The target is a putative NAD(P)H nitroreductase from Burkholderiales.

Target sequence: MSALSILDTPVPGTVGRTAYADLTATLIQTRQQLAPKRLFAPGPDARQIHAYFQAAAAAPDHGQILPWRFVVVPAASRAALGEVFAQALRERDASASDKELAEARDKAHRGPFVALAIVRDATDDHPEIPLQERLISLGCAIQNLLLSAHADGFGSGLVSGQAMQTARLRRLFAMAHNEQAVCFVAIGTADRRKPIRPRPDPALFVSELNCEADHV

Starting nanobody, numbered sequentially along the chain: QVQLVESGGGLVQAGGSLRLSCAASRRTFFILTMAWFRQAPGKEREFVAKISWMSGSTTYGDSVKGRFTISRDKGKNTVYLQMDSLKPEDTAVYYCAADVVIKEGGQYGLELYWGQGTQVTVSS

Predicted complex (target, then binder):
């Protein structure tokens, strides 16, 4: 049997170290953030995109309220997005040059697949389920999407910026009063392999509650 | 220490067909994806096709869609490129590539491996 047959021949008593565990660790540990400027054609096709959003749909969602949505920005709409970026720059820096405005517009054309992630907060909507739970749910949806694209050999990345909170962006994406833009998701073919970035040791962010009897 | 061995290149008339193969040697874990690229003289290396090892999901370059088919045989660690309706502009050296999962010192990594290439020549 080949080395790949480990997936076909489970070892008794190794439930947590099965082929599924190894594959899961592989996808999670080898996925890396790539900026849209490093993502090129080909992007995912319609079947692949559908599968990635099916993965997003598996995210935990308290109350099953679907408190987020994604808006794909097709090639035909990238110029309109570019104007939003340029005008957002002009509003925060009245002295921005024509070159800087052109560079801001150019950012909207990067990446063969781009979508905006939008969250719905609790205003007039399921007031018992707060924004932080909704953002956790969206984060899980986004990560599922990114892992699925990575398994197909695509690069991906999240980007945001000061345009996220602008009235122009809200109008372009037809956002309701209780919606907030969170980030863009970009997927494409990576032009270069990025070195594996070291991950923090769990000891840096995991601890144990210490509750001794003399605290009563 | 993954080796990719390509075969199946050669000379063919326009409109003809060829089937390329690329076998991967031993590795310490899994293939994530395998792909074909090509490079004609004086041109940059061009993406041709890739296949996800687990799902079998395929992606094609625009210039070969509908004419080329990528497939794999997981039991043989082999990827194939069926090239139909060949044109003189398909003339190039074809390279097999693989993203291979490597596990070293308890850390998972992804290494990109390339074959040495196989010549495909399509005469008019």
């Amino acid at each position: 049997m080949s080395a790949l047959s480990i997936l076909d021949t489970p070892v008794p008593g190794t439930v947590g170290r099965t082929a599924y565990a190894d594959l899961t660790a592989t996808l999670i540990q080898t996925r890396q953030q790539l900026a849209p400027k490093r993502l090129f054609a080909p992007g995912p096709d319609a079947r692949q995109i559908h599968a990635y959003f099916q993965a997003a749909a598996a995210a935990p969602d308290h109350g099953q309220i679907l408190p987020w949505r994604f808006v794909v920005v097709p090639a035909a709409s990238r110029a309109a997005l570019g104007e939003v970026f340029a005008q957002a720059l002009r509003e925060r820096d009245a002295s921005a040059s024509d070159k800087e405005l052109a560079e801001a517009r150019d950012k909207a054309h990067r990446g063969p697949f781009v979508a905006l992630a939008i969250v719905r907060d609790a205003t007039d909507d399921h007031p018992e389920i707060p924004l932080q739970e909704r953002l956790i749910s969206l984060g899980c949806a986004i990560q599922n999407l990114l892992l699925s694209a990575h398994a197909d050999g695509f690069g991906s990345g999240l980007v945001s910026g000061q345009a996220m909170q602008t009235a122009r962006l809200r109008r372009l994406f037809a956002m309701a009063h209780n919606e907030q833009a969170v980030c863009f998701v970009a997927i494409g073919t990576a032009d270069r392999r990025k070195p594996i970035r070291p991950r923090p040791d769990p000891a840096l962010f995991v601890s144990e509650l210490n509750c001794e009897a003399d605290h009563v | 220490q993954v080796q990719l061995v390509e075969s199946g290149g050669g000379l063919v008339q326009a409109g003809g067909s060829l089937r390329l193969s690329c076998a991967a040697s031993r590795r310490t874990f899994f293939i994530l994806t395998m792909a074909w690229f090509r490079q004609a003289p004086g041109k940059e290396r061009e993406f041709v096709a890739k296949i996800s090892w687990m799902s079998g999901s395929t992606t094609y370059g625009d210039s070969v869609k509908g004419r080329f088919t990528i497939s794999r045989d997981k039991g043989k660690n082999t990827v194939y490129l069926q090239m139909d309706s060949l044109k003189p502009e398909d003339t190039a050296v074809y390279y097999c590539a693989a993203d291979v999962v490597i596990k070293e010192g308890g850390q998972y990594g992804l290494e990109l491996y390339w074959g040495q290439g196989t010549q495909v020549t399509v005469s008019s």

All structures and binding outcomes here are computed predictions, not measurements.

## Tyrosine at 29

The first mutant has tyrosine in place of Phe29, a CDR1 residue with no consistent target contact. Predicted binding is about as strong as in the starting design, which remains the baseline. Tyrosine finds no partner either, and binder Met54 loses contact with target Leu23 at little apparent cost.

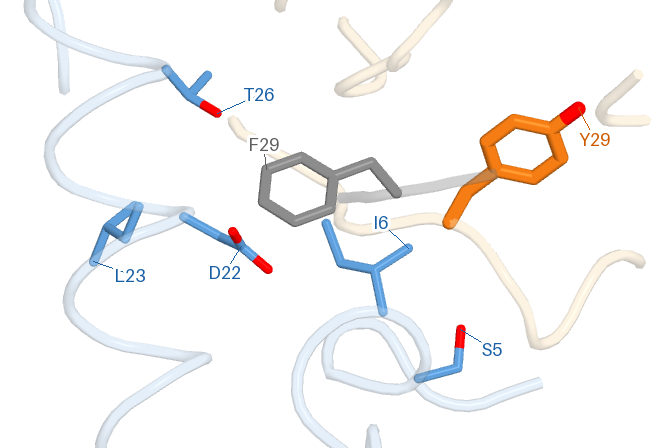
Tyrosine (orange) in place of Phe29 (gray), with target Asp22, Leu23 and Thr26 (blue). In every panel, a dashed line is a polar contact in that particular model; the discussion ignores those that don't recur across predictions.

## Tyrosine at 110

Next comes tyrosine in place of Leu110, which rests against target Thr30 from CDR3. Modelled binding deteriorates. The mutant has no reliable placement on the target, so crowding by the larger ring is only a guess.

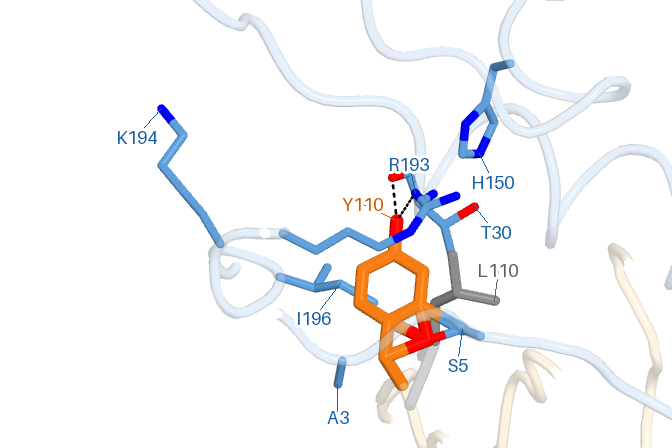
Tyrosine in place of Leu110, with target Thr30, His150 and Arg193.

## Histidine at 50

Histidine in place of Lys50 alters a CDR2 residue that lies against target Phe154 and hydrogen-bonds to the target backbone at Asp152 and Gly153. The predicted hold is looser. No trustworthy pose emerges, but histidine, shorter and mostly neutral, probably cannot reach backbone carbonyls as lysine does.

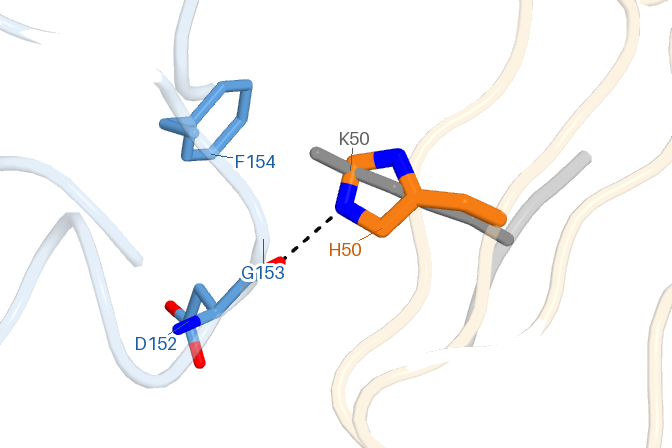
Histidine in place of Lys50, with target Asp152, Gly153 and Phe154.

## Leucine at 29

Leucine in place of Phe29 revisits the CDR1 side chain without a steady partner. Binding is predicted to stay about the same, and the baseline stands. Leucine also stays unengaged, suggesting a tolerant position. Elsewhere, binder Thr59 picks up target Phe154 while binder Met54 leaves target Leu23.

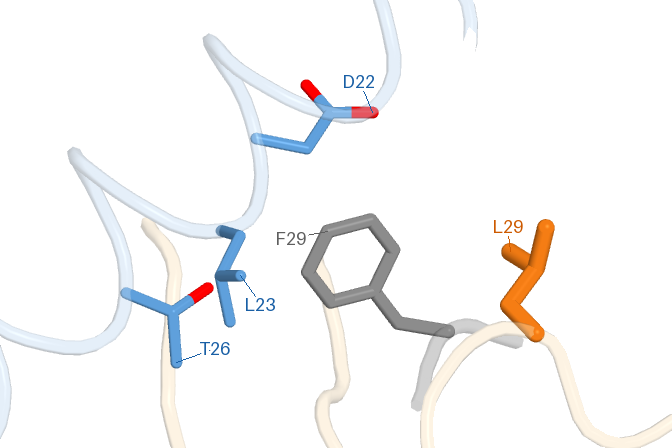
Leucine in place of Phe29, with target Asp22, Leu23 and Thr26.

## Arginines at 30 and 112

This mutant has arginine in place of both Phe30 in CDR1, which grazes target Asp22 and Leu23, and Leu112 in CDR3, which grazes target Arg193. Together they greatly improve predicted binding, making this the baseline.

The pose shifts, and Arg30 settles against target Leu23. Binder Thr33, Thr59 and Ile102 gain contact with target Gly153, Phe154 and Ile196, respectively. Binder Leu32 loses its packing against target Ala151, and binder Ser52 its hydrogen bond to target Asp152. Arg30 seems the likelier contributor, since the target offers acidic Asp22 nearby whereas Arg112 faces a like charge in target Arg193, but neither mutation is tested alone.

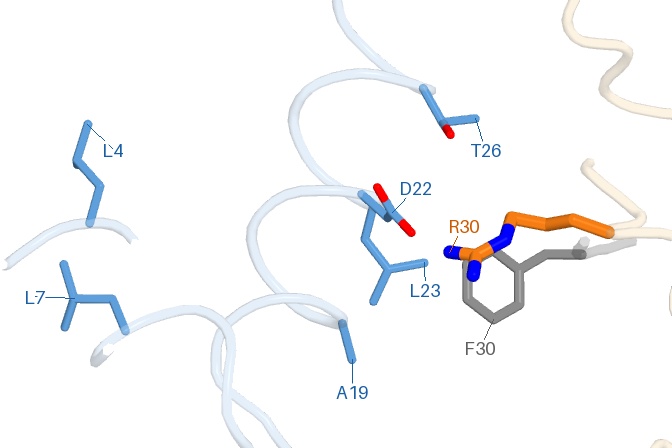
Arginine in place of Phe30, with target Asp22, Leu23 and Thr26.

## Glutamate at 59

Glutamate in place of Thr59 changes a CDR2 residue that touches target Pro42 and Phe154 and hydrogen-bonds to target Gln48. Computed binding is far weaker than in the baseline.

Glutamate keeps those contacts, but binder Thr58 loses its backbone hydrogen bond to target Gln48, and binder Thr33 leaves target Gly153. New contacts from binder Leu32 and Ser57 to target Thr30 and Asp152 do not compensate. A charge beside nonpolar rings may be costly to desolvate.

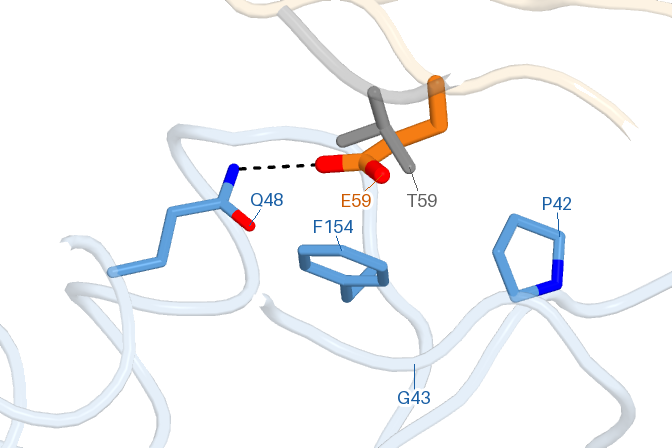
Glutamate in place of Thr59, with target Pro42, Gln48 and Phe154.

## Glycine at 57

Glycine in place of Ser57 removes a CDR2 hydroxyl that hydrogen-bonds to target Gln48. Predicted binding deteriorates. Glycine makes no lasting contact, so the missing bond, perhaps with added loop flexibility, is the likely cause.

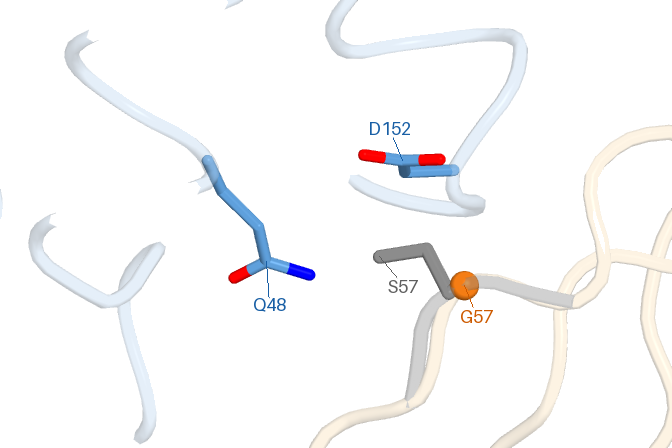
Glycine in place of Ser57, with target Gln48 and Asp152.

## Serine at 32, alanine at 110

Here serine in place of Leu32 accompanies alanine in place of Leu110. Leu32, in CDR1, brushes target His150 and Ala151, while Leu110 lies against target Thr30 and Arg193. The modelled hold is much looser, with no dependable pose. Lost nonpolar surface is a plausible cause, though the mutations cannot be separated.

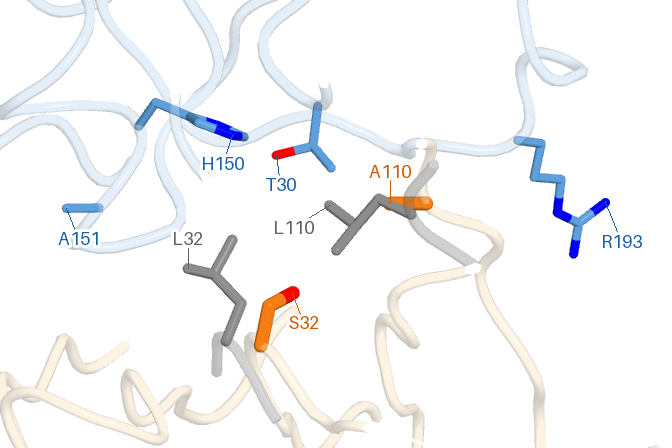
Serine in place of Leu32 and alanine in place of Leu110, with target Thr30, His150, Ala151 and Arg193.

## Phenylalanine at 108

Phenylalanine in place of Tyr108 trims a CDR3 residue that leans on target Gln29 and hydrogen-bonds to it through the binder backbone. The mutation is predicted to weaken binding. The packing survives but the bond goes, presumably indirectly, since only the side-chain hydroxyl is removed.

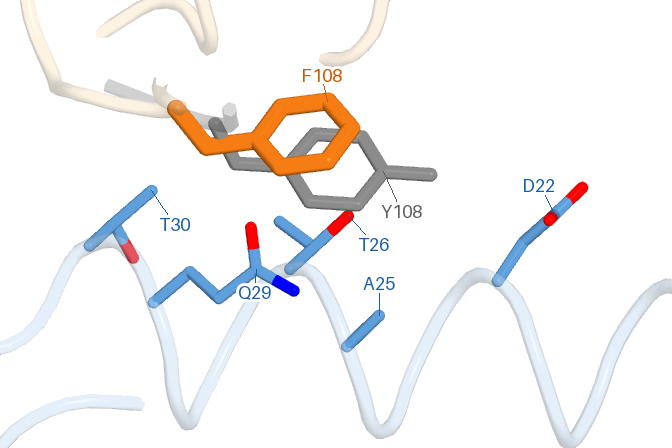
Phenylalanine in place of Tyr108, with target Asp22, Thr26 and Gln29.

## Alanine at 59, isoleucine at 101

This mutant pairs alanine in place of Thr59, which contacts target Pro42, Gln48 and Phe154, with isoleucine in place of Val101, a CDR3 neighbour of target Thr26. The pair impairs predicted binding. Isoleucine still meets Thr26, but alanine retains only Pro42. That points toward position 59, without excluding a cost from the bulkier isoleucine.

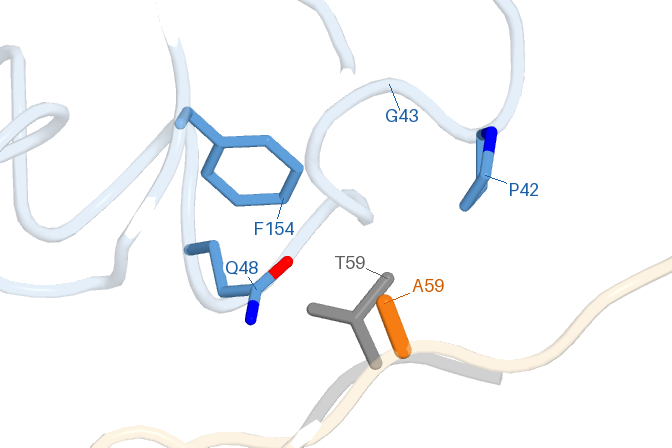
Alanine in place of Thr59, with target Pro42, Gln48 and Phe154.

## Threonine at 55

Threonine in place of Ser55 adds a methyl group to a CDR2 residue that only skims target Asp152. Predicted binding is stronger, and this mutant becomes the baseline.

Thr55 nestles against target Ala151 and hydrogen-bonds to Asp152, which binder Ser57 now touches too. The methyl probably adds packing while orienting the hydroxyl. This apparently outweighs losing the contacts of binder Thr33 and Lys50 with target Gly153 (packing and a hydrogen bond, respectively) and the bond from binder Thr58 to target Gln48.

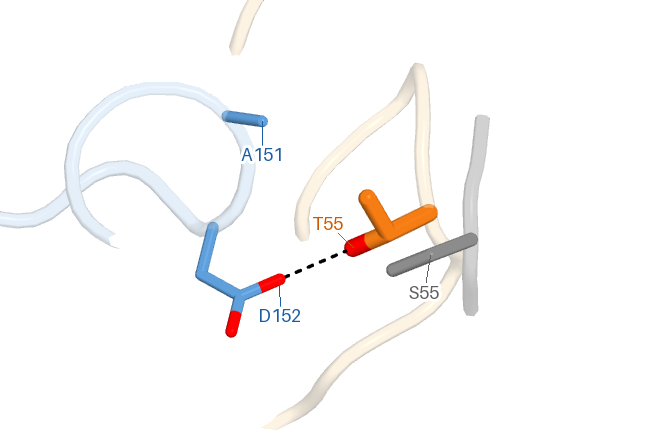
Threonine in place of Ser55, with target Ala151 and Asp152.

## Glutamate at 55

Glutamate in place of Thr55 changes that new partner of target Ala151 and Asp152. Computed binding deteriorates sharply. Glutamate finds no stable contact, probably because Asp152 repels it. Binder Phe47, Ser52 and Met54 also lose their links to target Thr189, Ala151 and Leu27, respectively, although binder Lys50 regains its bond to target Gly153.

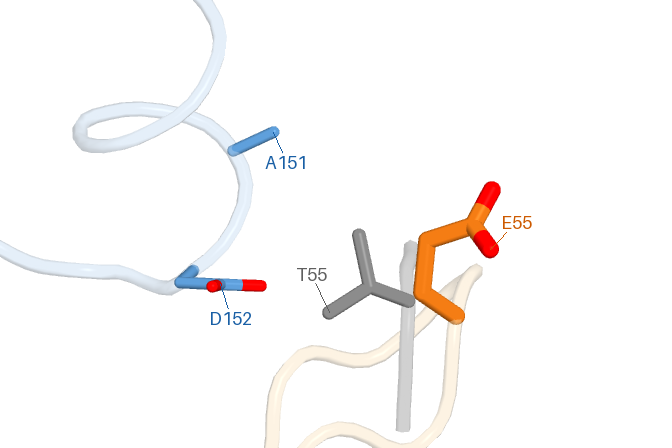
Glutamate in place of Thr55, with target Ala151 and Asp152.

## Arginine at 107

Arginine in place of Gln107 alters a CDR3 residue hydrogen-bonded to the backbone of target Arg199. The predicted hold is neither appreciably tighter nor looser, so glutamine stays. Arginine makes the same bond, suggesting that either donor serves, and binder Thr58 recovers its backbone bond to target Gln48.

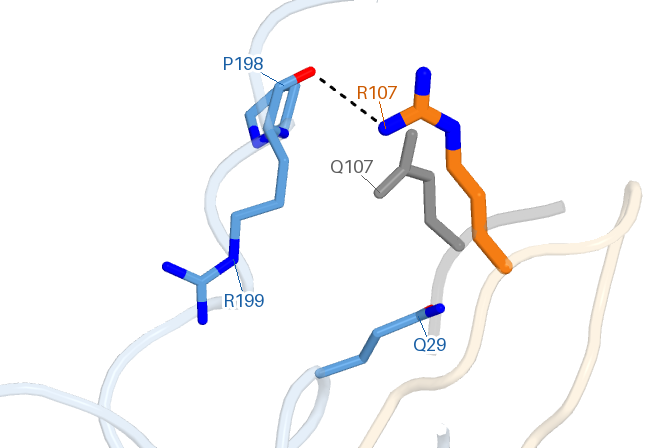
Arginine in place of Gln107, with target Gln29, Pro198 and Arg199.

## Valine at 104

Valine in place of Glu104 changes a CDR3 residue resting on target Ile196. Binding is predicted to be essentially unchanged, and glutamate stays. Valine scarcely reaches Ile196, so this contact probably contributes little.

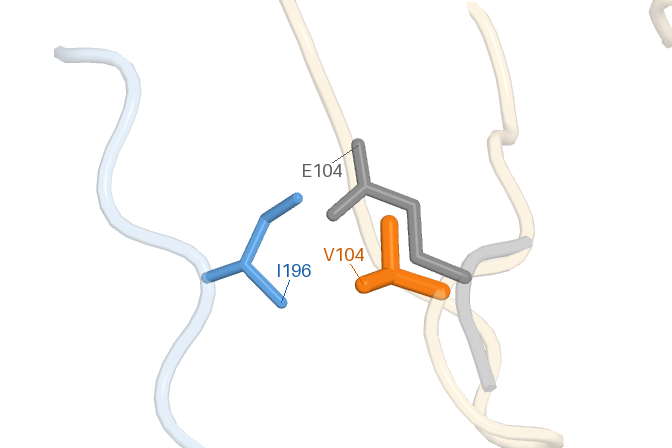
Valine in place of Glu104, with target Ile196.

## Phenylalanine at 32

Phenylalanine in place of Leu32 enlarges a CDR1 side chain that now only brushes target His150. The mutation improves modelled binding and joins the baseline. The ring lies against His150, plausibly filling space that leucine leaves open. Binder Lys50 regains its bond to the backbone of target Gly153, and binder Gln107 gains contact with target Pro198.

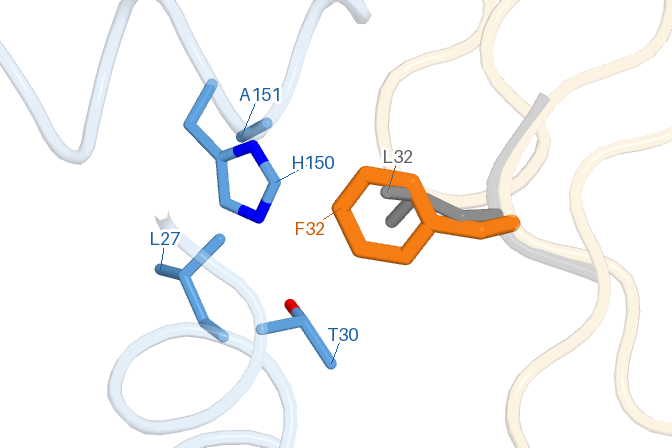
Phenylalanine in place of Leu32, the old binder overlaid on the new pose, with target Leu27, Thr30, His150 and Ala151.

## Phenylalanine at 30, leucine at 112

Phenylalanine in place of Arg30 and leucine in place of Arg112 restore the starting residues. In the baseline, Arg30 forms a salt bridge with target Asp22 and a hydrogen bond with target Thr26, while Arg112 merely skirts target Ala190 and Arg193. Predicted binding is far weaker after the reversal.

Phe30 has no steady partner, Leu112 just grazes target Asp191, and binder Thr59 loses its bond to target Gln48. Losing the polar contacts of Arg30 is the likeliest explanation, though again both positions change together.

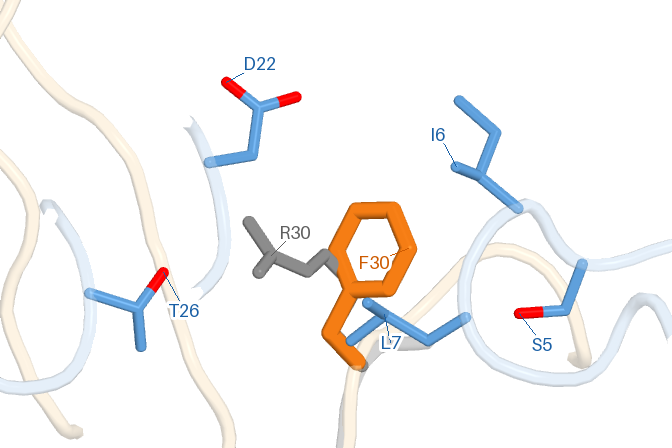
Phenylalanine in place of Arg30, with target Asp22 and Thr26.

## What the predictions favor

The best design carries Arg30, Phe32, Thr55 and Arg112. Its interface is confidently modelled, and its predicted binding is far better than the starting nanobody's.

Final sequence: QVQLVESGGGLVQAGGSLRLSCAASRRTFRIFTMAWFRQAPGKEREFVAKISWMTGSTTYGDSVKGRFTISRDKGKNTVYLQMDSLKPEDTAVYYCAADVVIKEGGQYGLERYWGQGTQVTVSS

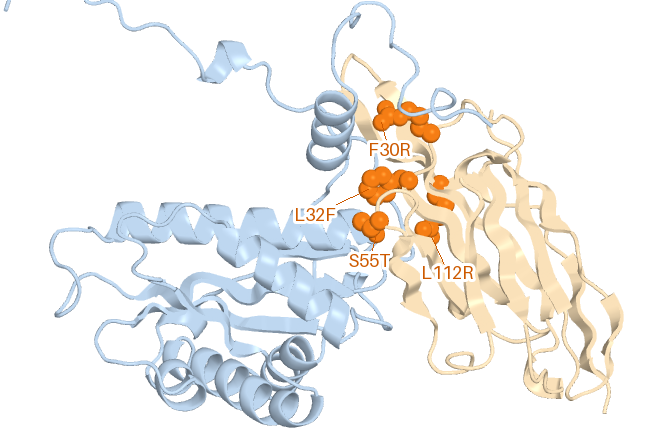
The final complex, with the target pale blue, the binder pale orange and side chains that differ from the start as orange spheres.

Along the target helix from Asp22 to Thr30, the predictions favor arginine at binder position 30, tested only alongside Arg112, and tyrosine over phenylalanine at 108. Binder Val101 and Leu110 supply medium-sized nonpolar packing there, while an aromatic ring at 32 suits target His150.

Around target Ala151 to Phe154, Pro42 and Gln48, they favor a long, charged donor at binder position 50 and small hydroxyl-bearing side chains: threonine at 55 and 59, serine at 57. Binder positions 29, 104 and 107 tolerate the substitutions tried.

The predictions argue most strongly against glutamate at 55 or 59, shrinking 32 and 110 together, and reverting both arginines. They also disfavor histidine at 50, glycine at 57 and tyrosine at 110.